Mutating a minibinder against an SCP-like protein

Target, an SCP-like extracellular protein from Rhodobacterales: MSKAGFAVVMMFVFSGCQTVTPPNVAQMVDPPQAAVNAGATFFALINQERSARGLRSLSANAGLAAAARDHAQDMVSNNYFSHDGRNGSSFSQRARAAGYTCAAAENIAFGQTSEAEVMTEWMNSSGHRRNILLSDARDYGLGRVGNMWVLMMGRGC

Starting binder, 67 residues: MARGKRIKIRFRFRPDGEIETMTIDLENIAQLEFLANVVRRNPGLIFSPKMRRLVKEILEELERRKR

Here is the predicted structure of the unmutated complex.
């Protein structure tokens, strides 16, 4: 049975209007991708876990995703596994370099072969689960290179 | 041997840090070599005693297979 899909409604902000277009709930939450994808997307997975607990939905953020992917690439290319970058960088510093100044948490993982698998494993780890369930989080970014996974959570700055 | 055997290697980076998990396919030499490099580059990784013995056995078997 297909999920009840919400059409993504884009509201265009026209120059000279000075009013901030209020976010439409449908525009802030992507519809489930069941008809396009054979499996769930990470956006749907993380927001299902949060919705089940009464938490605000997160937006996928390109800066956080780029920082997460770059860290995953660095770990693969240089054969290491750490929250610290090879140059000593913290996840906050990597997010800031990608234009995001209020990163809140980072999860890493190695070896999982799907987004569903890595989400399940993080939700079964209390510290990783706590990061995913941060009540004041507004954004996330997911990066994957091979079987290396990085998730960054952000507070919407 | 056609048996894929995936195990979870659990450790902490710091005494009060999160428990991290690497999922390793024991029949995938590249993943075993990755584990070996992580352990070699991070002598301070904190394993439970059981996990430390398991990792040691895995890495010793890797070295035997490479000879």
């Amino acid at each position: 049975m297909s999920k009840a899909g919400f059409a993504v409604v884009m509201m265009f902000v026209f120059s000279g209007c000075q009013t901030v277009t209020p976010p439409n709930v449908a525009q802030m939450v992507d519809p489930p991708q069941a008809a396009v994808n054979a499996g769930a997307t990470f956006f749907a997975l993380i927001n299902q876990e949060r919705s089940a607990r009464g938490l605000r939905s997160l937006s996928a953020n390109a800066g956080l995703a780029a920082a997460a992917r770059d860290h995953a690439q660095d770990m693969v290319s240089n054969n290491y596994f750490s929250h610290d970058g090879r140059n000593g960088s913290s996840f906050s510093q990597r997010a800031r370099a990608a234009g995001y100044t209020c990163a809140a948490a980072e999860n890493i993982a190695f070896g999982q072969t799907s987004e569903a698998e890595v989400m399940t494993e993080w939700m079964n780890s209390s510290g990783h689960r706590r990061n995913i369930l941060l009540s004041d989080a507004r954004d996330y970014g997911l990066g994957r290179v091979g079987n290396m996974w990085v998730l960054m959570m952000g507070r919407g700055c | 041997m056609a048996r894929g055997k995936r195990i979870k290697i659990r450790f902490r980076f710091r005494p009060d840090g999160e428990i991290e998990t690497m999922t390793i396919d024991l029949e995938n030499i590249a993943q075993l070599e990755f584990l070996a490099n992580v352990v070699r580059r991070n002598p301070g990784l904190i394993f439970s005693p059981k996990m430390r013995r398991l990792v040691k056995e895995i890495l010793e078997e890797l070295e035997r297979r490479k000879r």

The site centers on target Phe81, in a loop running from Asn79 to His83, and target Phe110, on a strand. The binder's second strand pairs with Phe110 through the backbone of Thr23, while its first helix lays Phe34 and Val38 against the loop. On its first strand, Arg6 and Lys8 form salt bridges with target Glu117 and Glu121.

All structures and effects here come from computation, not from experiment. Each step mutates the binder and is compared with the baseline, the best design up to that point.

Step 1. E18K and R41N alter a loop and the first helix. Glu18 forms a salt bridge with target Arg130 and hydrogen-bonds to the Gly127 backbone, while Arg41 bonds to the backbone of target Asn78 and Asn79. Predicted binding is improved, and this variant becomes the baseline. Lys18 rests against target Gly127 and His128, and Asn41 only grazes Asn79. Since polar bonds are lost at both positions, the contacts do not explain the gain.

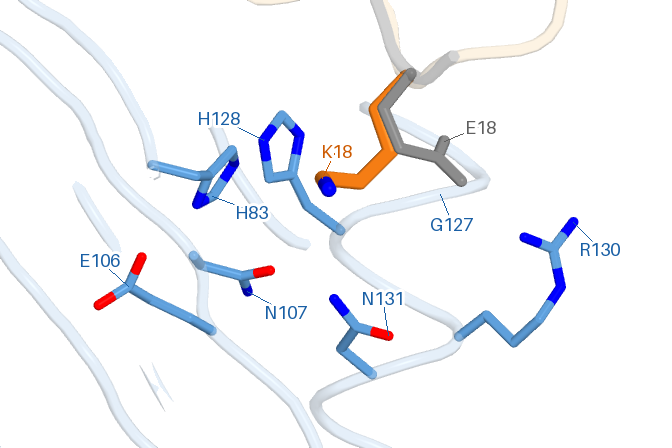
E18K near target Gly127, His128 and Arg130, with the old side chain gray, the new one orange and target residues blue. Only one of the repeated predictions is pictured each time, with dashes for its possible hydrogen bonds; only those that persist from model to model count as bonds in the text.

Step 2. F13Y adds a hydroxyl to a loop ring that lies on target Phe81, Ser82, His83 and Ile108, and N37R lengthens a helix residue touching target Asn79. The pair underperforms in silico and is dropped. The binder shifts: Tyr13 meets target Tyr80 and bonds to the Phe81 backbone, and Arg37 bonds to Asn79. These new bonds may not repay the loss of ring packing on target His83 and Ile108.

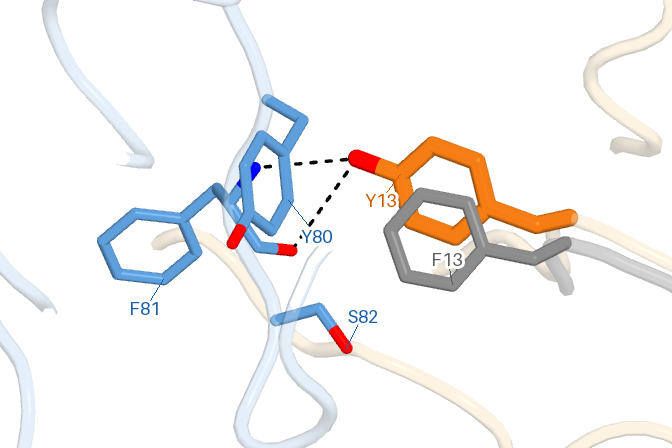
F13Y beside target Tyr80, Phe81 and Ser82, with the old binder laid onto the new pose.

Step 3. F11W, E20S and N37T come together. Phe11, on the first strand, contacts target Phe81; Glu20, on the second, hydrogen-bonds to target His128; and Asn37 touches target Asn79. The set is expected to hurt badly and is discarded. No reliable complex emerges, so any crowding of target Phe81 by the larger tryptophan remains a guess.

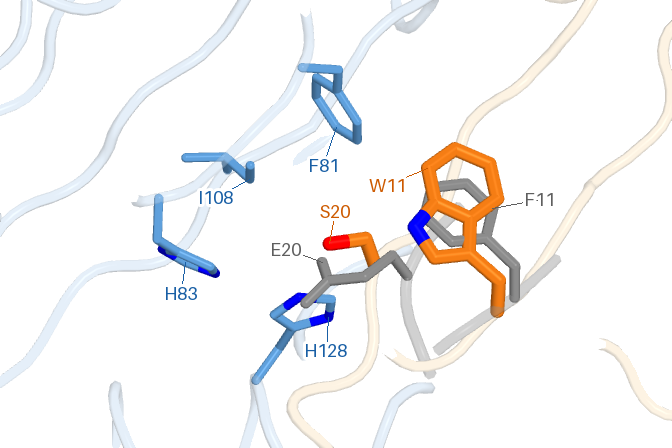
E20S and F11W with target Phe81, His83, Ile108 and His128.

Step 4. R10P changes a first-strand residue with no lasting target contact. F13M removes the ring lying on target Phe81 through His83 and Ile108, and K18E restores glutamate beside target Gly127 and His128. Predicted binding is sharply reduced, and the baseline stays. The binder's placement is uncertain. Proline lacks the backbone NH used in strand pairing, so it could disturb the fold even from outside the interface.

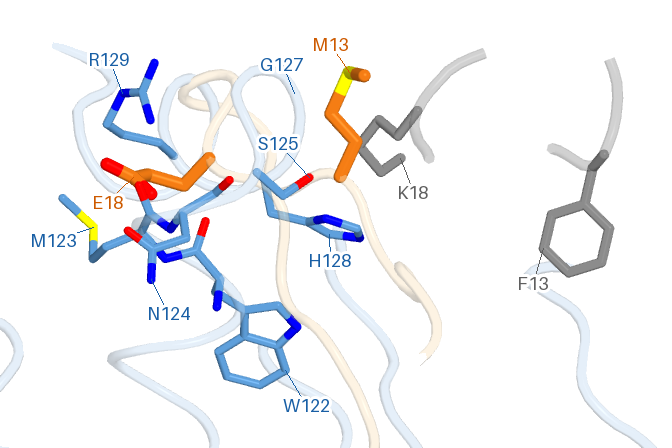
F13M and K18E, overlaid on the earlier pose, with target Ser125, Gly127 and His128.

Step 5. K8P replaces the lysine paired with target Glu121, and F34K replaces the helix ring nestled among target Asn79, Tyr80, Phe110 and Met148. This variant underperforms by a wide margin in silico and is not kept. Pro8 makes no stable contact. Lys34 still reaches target Phe110 and Met148 and bonds to Asn79 and the Met75 backbone. Losing a salt bridge and placing a charge in a largely nonpolar pocket probably both cost something.

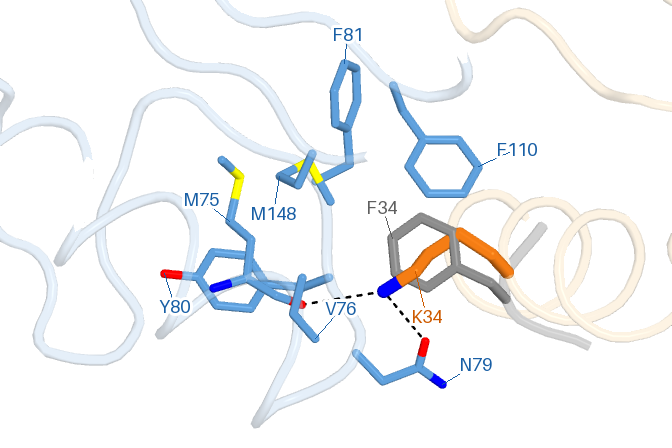
F34K among target Met75, Asn79, Tyr80, Phe110 and Met148.

Step 6. K8R, I24M and N37I affect residues that contact target Glu121, Phe110 and Asn79, respectively. Together they are expected to hurt, so none is retained. Each new side chain keeps the same partner, and Arg8 preserves the salt bridge. The contacts offer no clear reason for the decline.

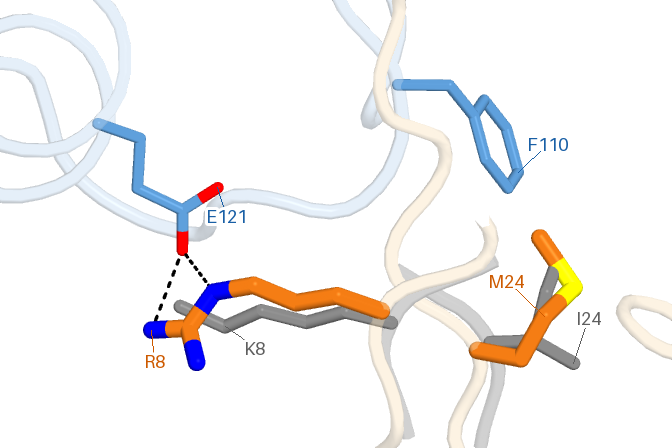
K8R and I24M with target Glu121 and Phe110.

Step 7. R6K shortens the side chain that engages target Glu117 and the Gly111 backbone. T23L alters the residue paired with the target strand at Phe110, and V38G strips the helix side chain resting on target Tyr80 and Phe81. Predicted binding is greatly reduced, and the set is abandoned. The binder moves, Lys6 and Gly38 hold no steady contacts, and Leu23 loses the strand bond. Positive charge alone does not preserve the salt bridge here, and glycine may also loosen the helix.

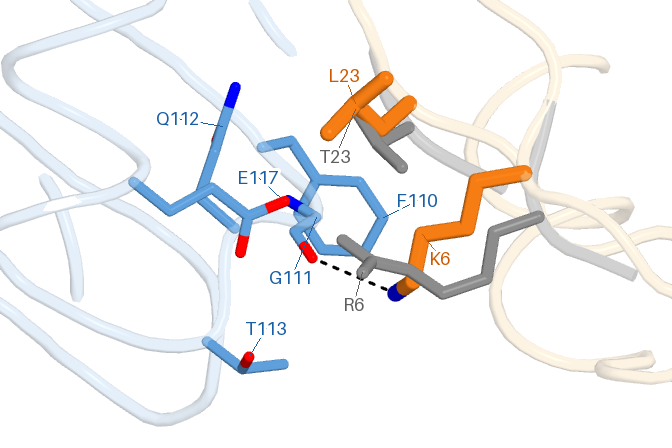
T23L and R6K near target Phe110, Gly111 and Glu117.

Step 8. T23Y, N37Q and V38L enlarge three residues: Thr23 beside target Phe110 and Gly111, Asn37 on Asn79, and Val38 on Tyr80 and Phe81. In silico the variant underperforms heavily, leaving the baseline in place. Tyr23 keeps the strand bond and adds one to target Glu121, and Gln37 bonds to Asn79. However, Leu38 only brushes target Phe81, and binder Phe13 leaves target Ser82, His83 and Ile108. The lost packing seems to outweigh the added hydrogen bonds.

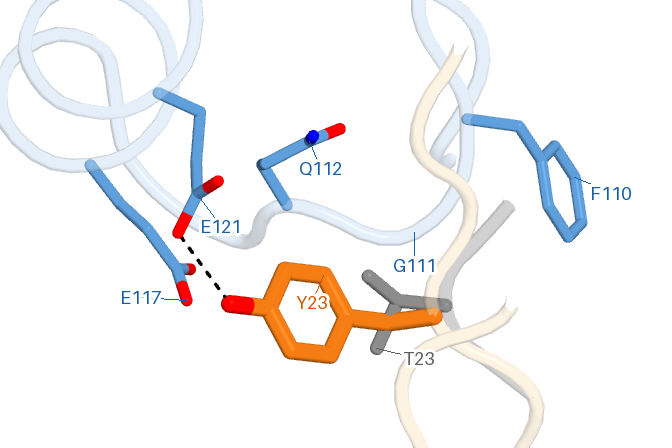
T23Y near target Phe110, Gln112 and Glu121, with the old binder laid onto the new pose.

Step 9. R6Q neutralizes the arginine bound to target Glu117 and Gly111, while K18E reverses the charge next to target Gly127 and His128. Predicted binding is reduced, and neither mutation is kept. Gln6 makes only glancing contact, and Glu18 touches target Gly127 without recovering its original bridge to Arg130. The missing salt bridge at position 6 is a plausible contributor.

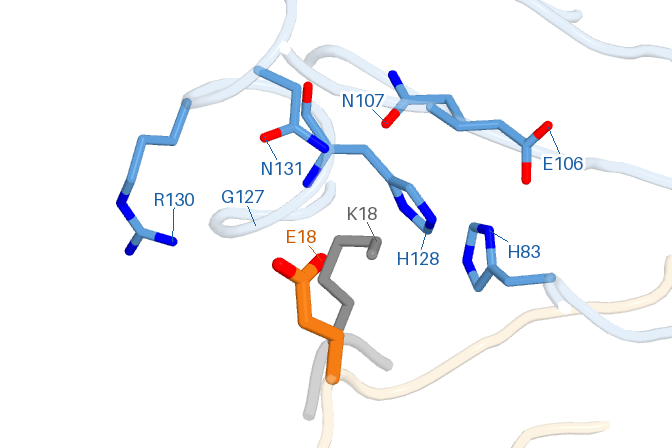
K18E near target Gly127, His128 and Arg130.

Step 10. K8L puts a nonpolar residue in place of the lysine bound to target Glu121, and N41D makes an acid of the asparagine grazing target Asn79. The combination is expected to hurt considerably and is set aside. The binder shifts, and both new residues meet their partners only faintly. Leucine cannot pair with a carboxylate, which likely accounts for part of the loss.

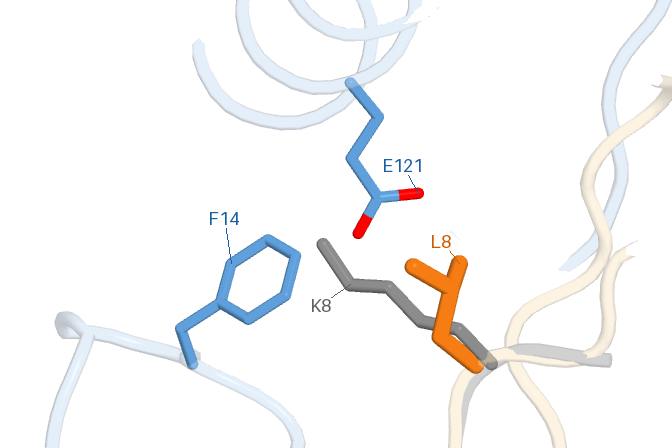
K8L near target Glu121, with the old binder laid onto the new pose.

Step 11. R10H changes a residue without a regular target partner. F13W enlarges the ring on target Phe81 through His83 and Ile108, and E20W replaces the glutamate bonded to target His128. The variant falls far short of the baseline in silico and is dropped. Its docking is too uncertain to interpret, though two tryptophans may be too bulky for one patch.

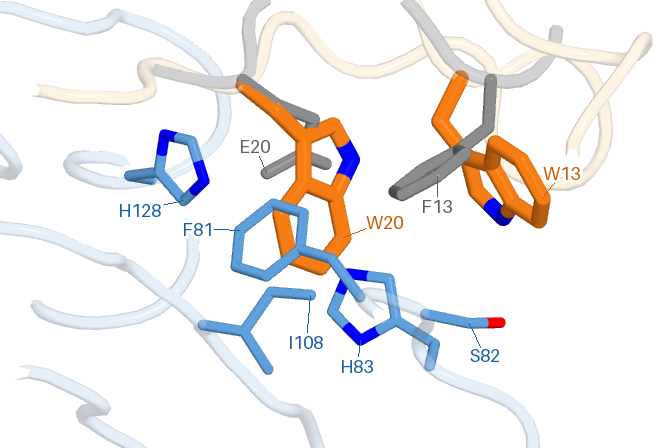
E20W and F13W, overlaid on the earlier pose, with target Phe81, His83 and Ile108.

Step 12. T21R lengthens a second-strand residue that lightly touches target Phe81, Ala109, Phe110, Gln112 and Glu121. F34T shrinks the one seated among target Asn79, Tyr80, Phe110 and Met148. Predicted binding drops steeply, and the baseline holds. No dependable pose is found. Threonine would leave much of the pocket empty and is a poor helix former, though Arg21 may share the blame.

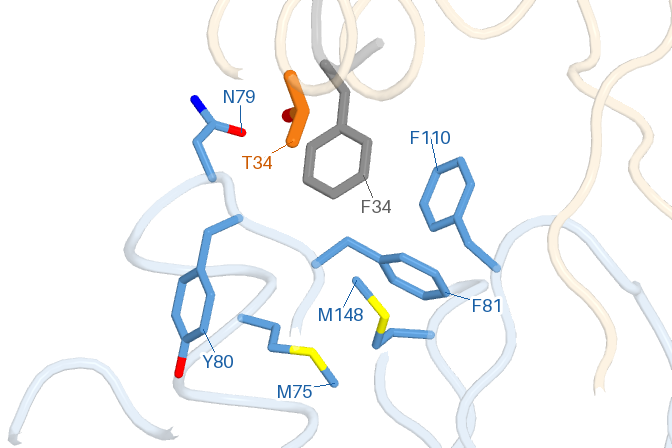
F34T, overlaid on the earlier pose, with target Tyr80, Phe110 and Met148.

Step 13. E20L and T23L place two leucines on the second strand, where Glu20 bonds to target His128 and Thr23 pairs with target Phe110. They are expected to hurt substantially and are not carried on. In a shifted pose, Leu23 keeps the strand bond and Leu20 reaches target Phe81 and Ile108, but binder Phe13 loses target His83 and Ile108. Leu20 may merely displace existing packing, and leucine generally suits a strand less well than threonine.

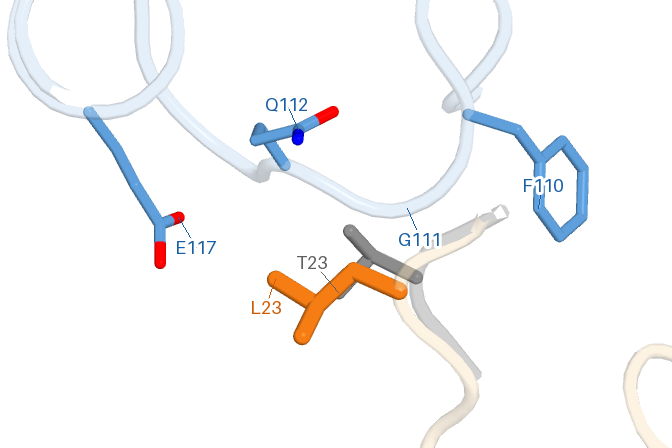
T23L near target Phe110, Gly111 and Gln112, with the old binder laid onto the new pose.

Step 14. R6Y removes the charge facing target Glu117, R10P changes a strand residue with no persistent contact, and F34L trims the side chain against target Tyr80, Phe110 and Met148. The trio strongly underperforms in silico and is discarded. The model cannot place the binder with confidence. With a salt bridge, a strand and a pocket all potentially affected, leucine's fit at position 34 cannot be judged.

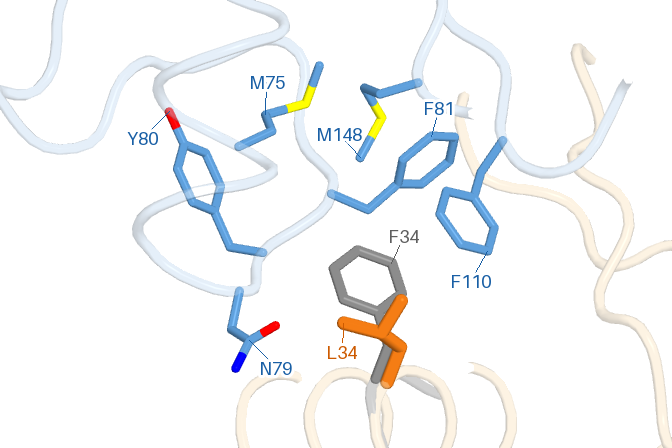
F34L, overlaid on the earlier pose, with target Tyr80, Phe110 and Met148.

Step 15. T21I and Q31F make two polar positions hydrophobic. Thr21 skims the target around Phe110 and Glu121, and Gln31, on the first helix, lies against target Phe110. Predicted binding is much reduced, so the baseline stands. There is no trustworthy structure to explain why, although these positions may need polar groups.

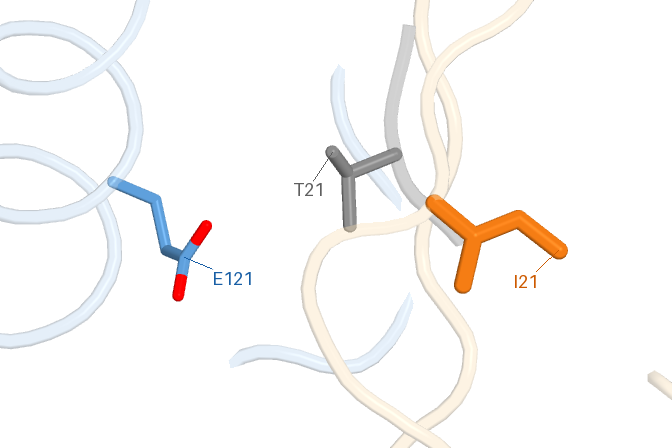
T21I, overlaid on the earlier pose, with target Glu121.

Step 16. R6P replaces the arginine that holds target Glu117 and Gly111, and K18E again changes the lysine on target Gly127 and His128. The pair is expected to hurt severely and is dropped. The binder shifts, with Pro6 out of steady contact and Glu18 touching only target Gly127. This variant differs from step 9 only at position 6, so proline appears more damaging than glutamine, perhaps because it also distorts the strand.

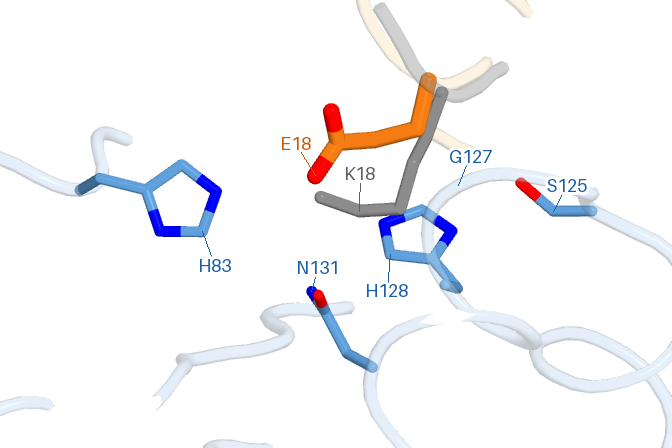
K18E near target Gly127 and His128, with the old binder laid onto the new pose.

Step 17. F13Y, E20F and N37R change the ring on target Phe81 through His83 and Ile108, the glutamate bonded to target His128, and the asparagine on target Asn79. The variant outperforms the baseline in silico and replaces it. The binder resettles, with Phe20 covering target Phe81, Ser82, His83 and Ile108. Tyr13 bonds to the target's Phe81 backbone and Arg37 to its Asn79, while binder Gln31 gains bonds to target Gly111 and Asn147. Only E20F separates this design from step 2, so it makes the difference in this setting, probably by filling the patch that Tyr13 vacates.

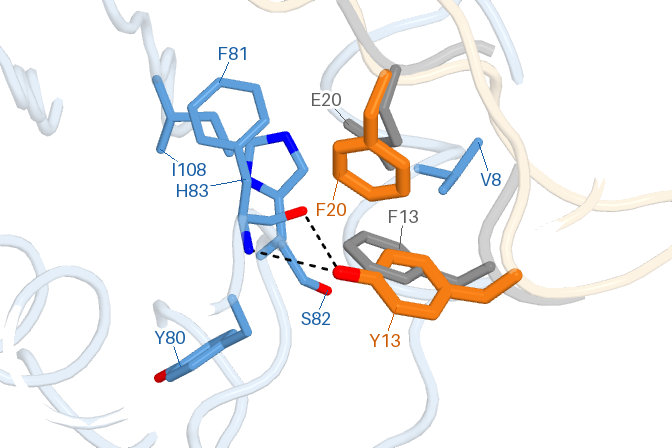
F13Y and E20F with target Phe81, Ser82, His83 and Ile108, the old binder laid onto the new pose.

Step 18. K18P changes the loop lysine now resting on target His83, and F20E returns glutamate in place of the ring on target Phe81 through His83 and Ile108. Predicted binding is markedly reduced, and both are rejected. The pose moves, Pro18 has no lasting contact, and Glu20 engages only target Ser82. This fits a need for the ring at position 20, although proline may also strain the loop.

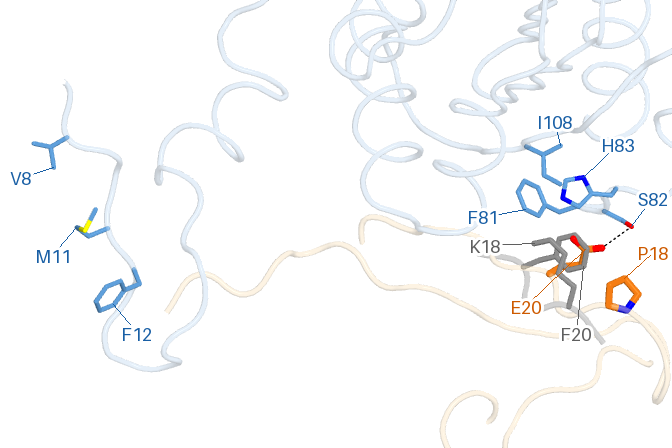
F20E and K18P near target Phe81, Ser82, His83 and Ile108.

The best design is that of step 17, carrying F13Y, E18K, E20F, N37R and R41N. It far outperforms the starting binder in silico, and its interface is modelled with confidence.

Final binder: MARGKRIKIRFRYRPDGKIFTMTIDLENIAQLEFLARVVRNNPGLIFSPKMRRLVKEILEELERRKR

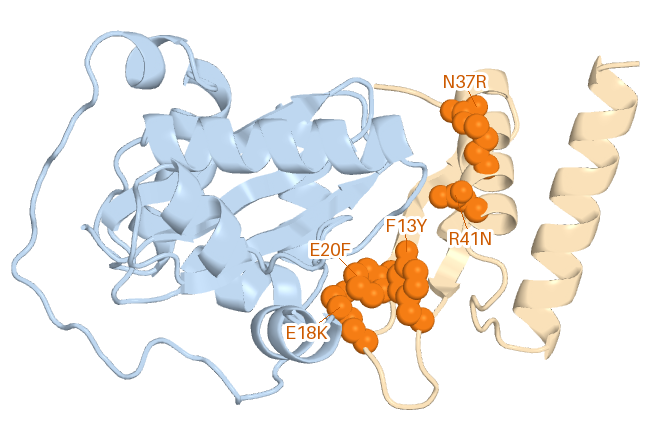
The final complex, with the target pale blue, the binder pale orange and the side chains that differ from the start as orange spheres.

For this target, the predictions favor hydrophobic cover over its Phe81 and Phe110, bordered by polar contacts. Binder Phe11, Met22 and Ile24 supply part of that cover. Phe20, when accompanied by Tyr13 and Arg37, extends it over target His83 and Ile108. On the helix, Phe34 fills the pocket by target Phe110 and Met148, Val38 rests on Tyr80, and Gln31 and Arg37 hydrogen-bond to Asn147 and Asn79. Binder Thr23 provides the strand pairing, while Arg6 and Lys8 meet target Glu117 and Glu121.

The predictions disfavor proline in the first strand, loss of either of those positive charges, replacement of Phe34 or Val38, larger residues at position 23, and hydrogen bonds gained at the expense of packing. Because these mutations all come in combinations, the warnings are firmer for the whole sets than for any single residue.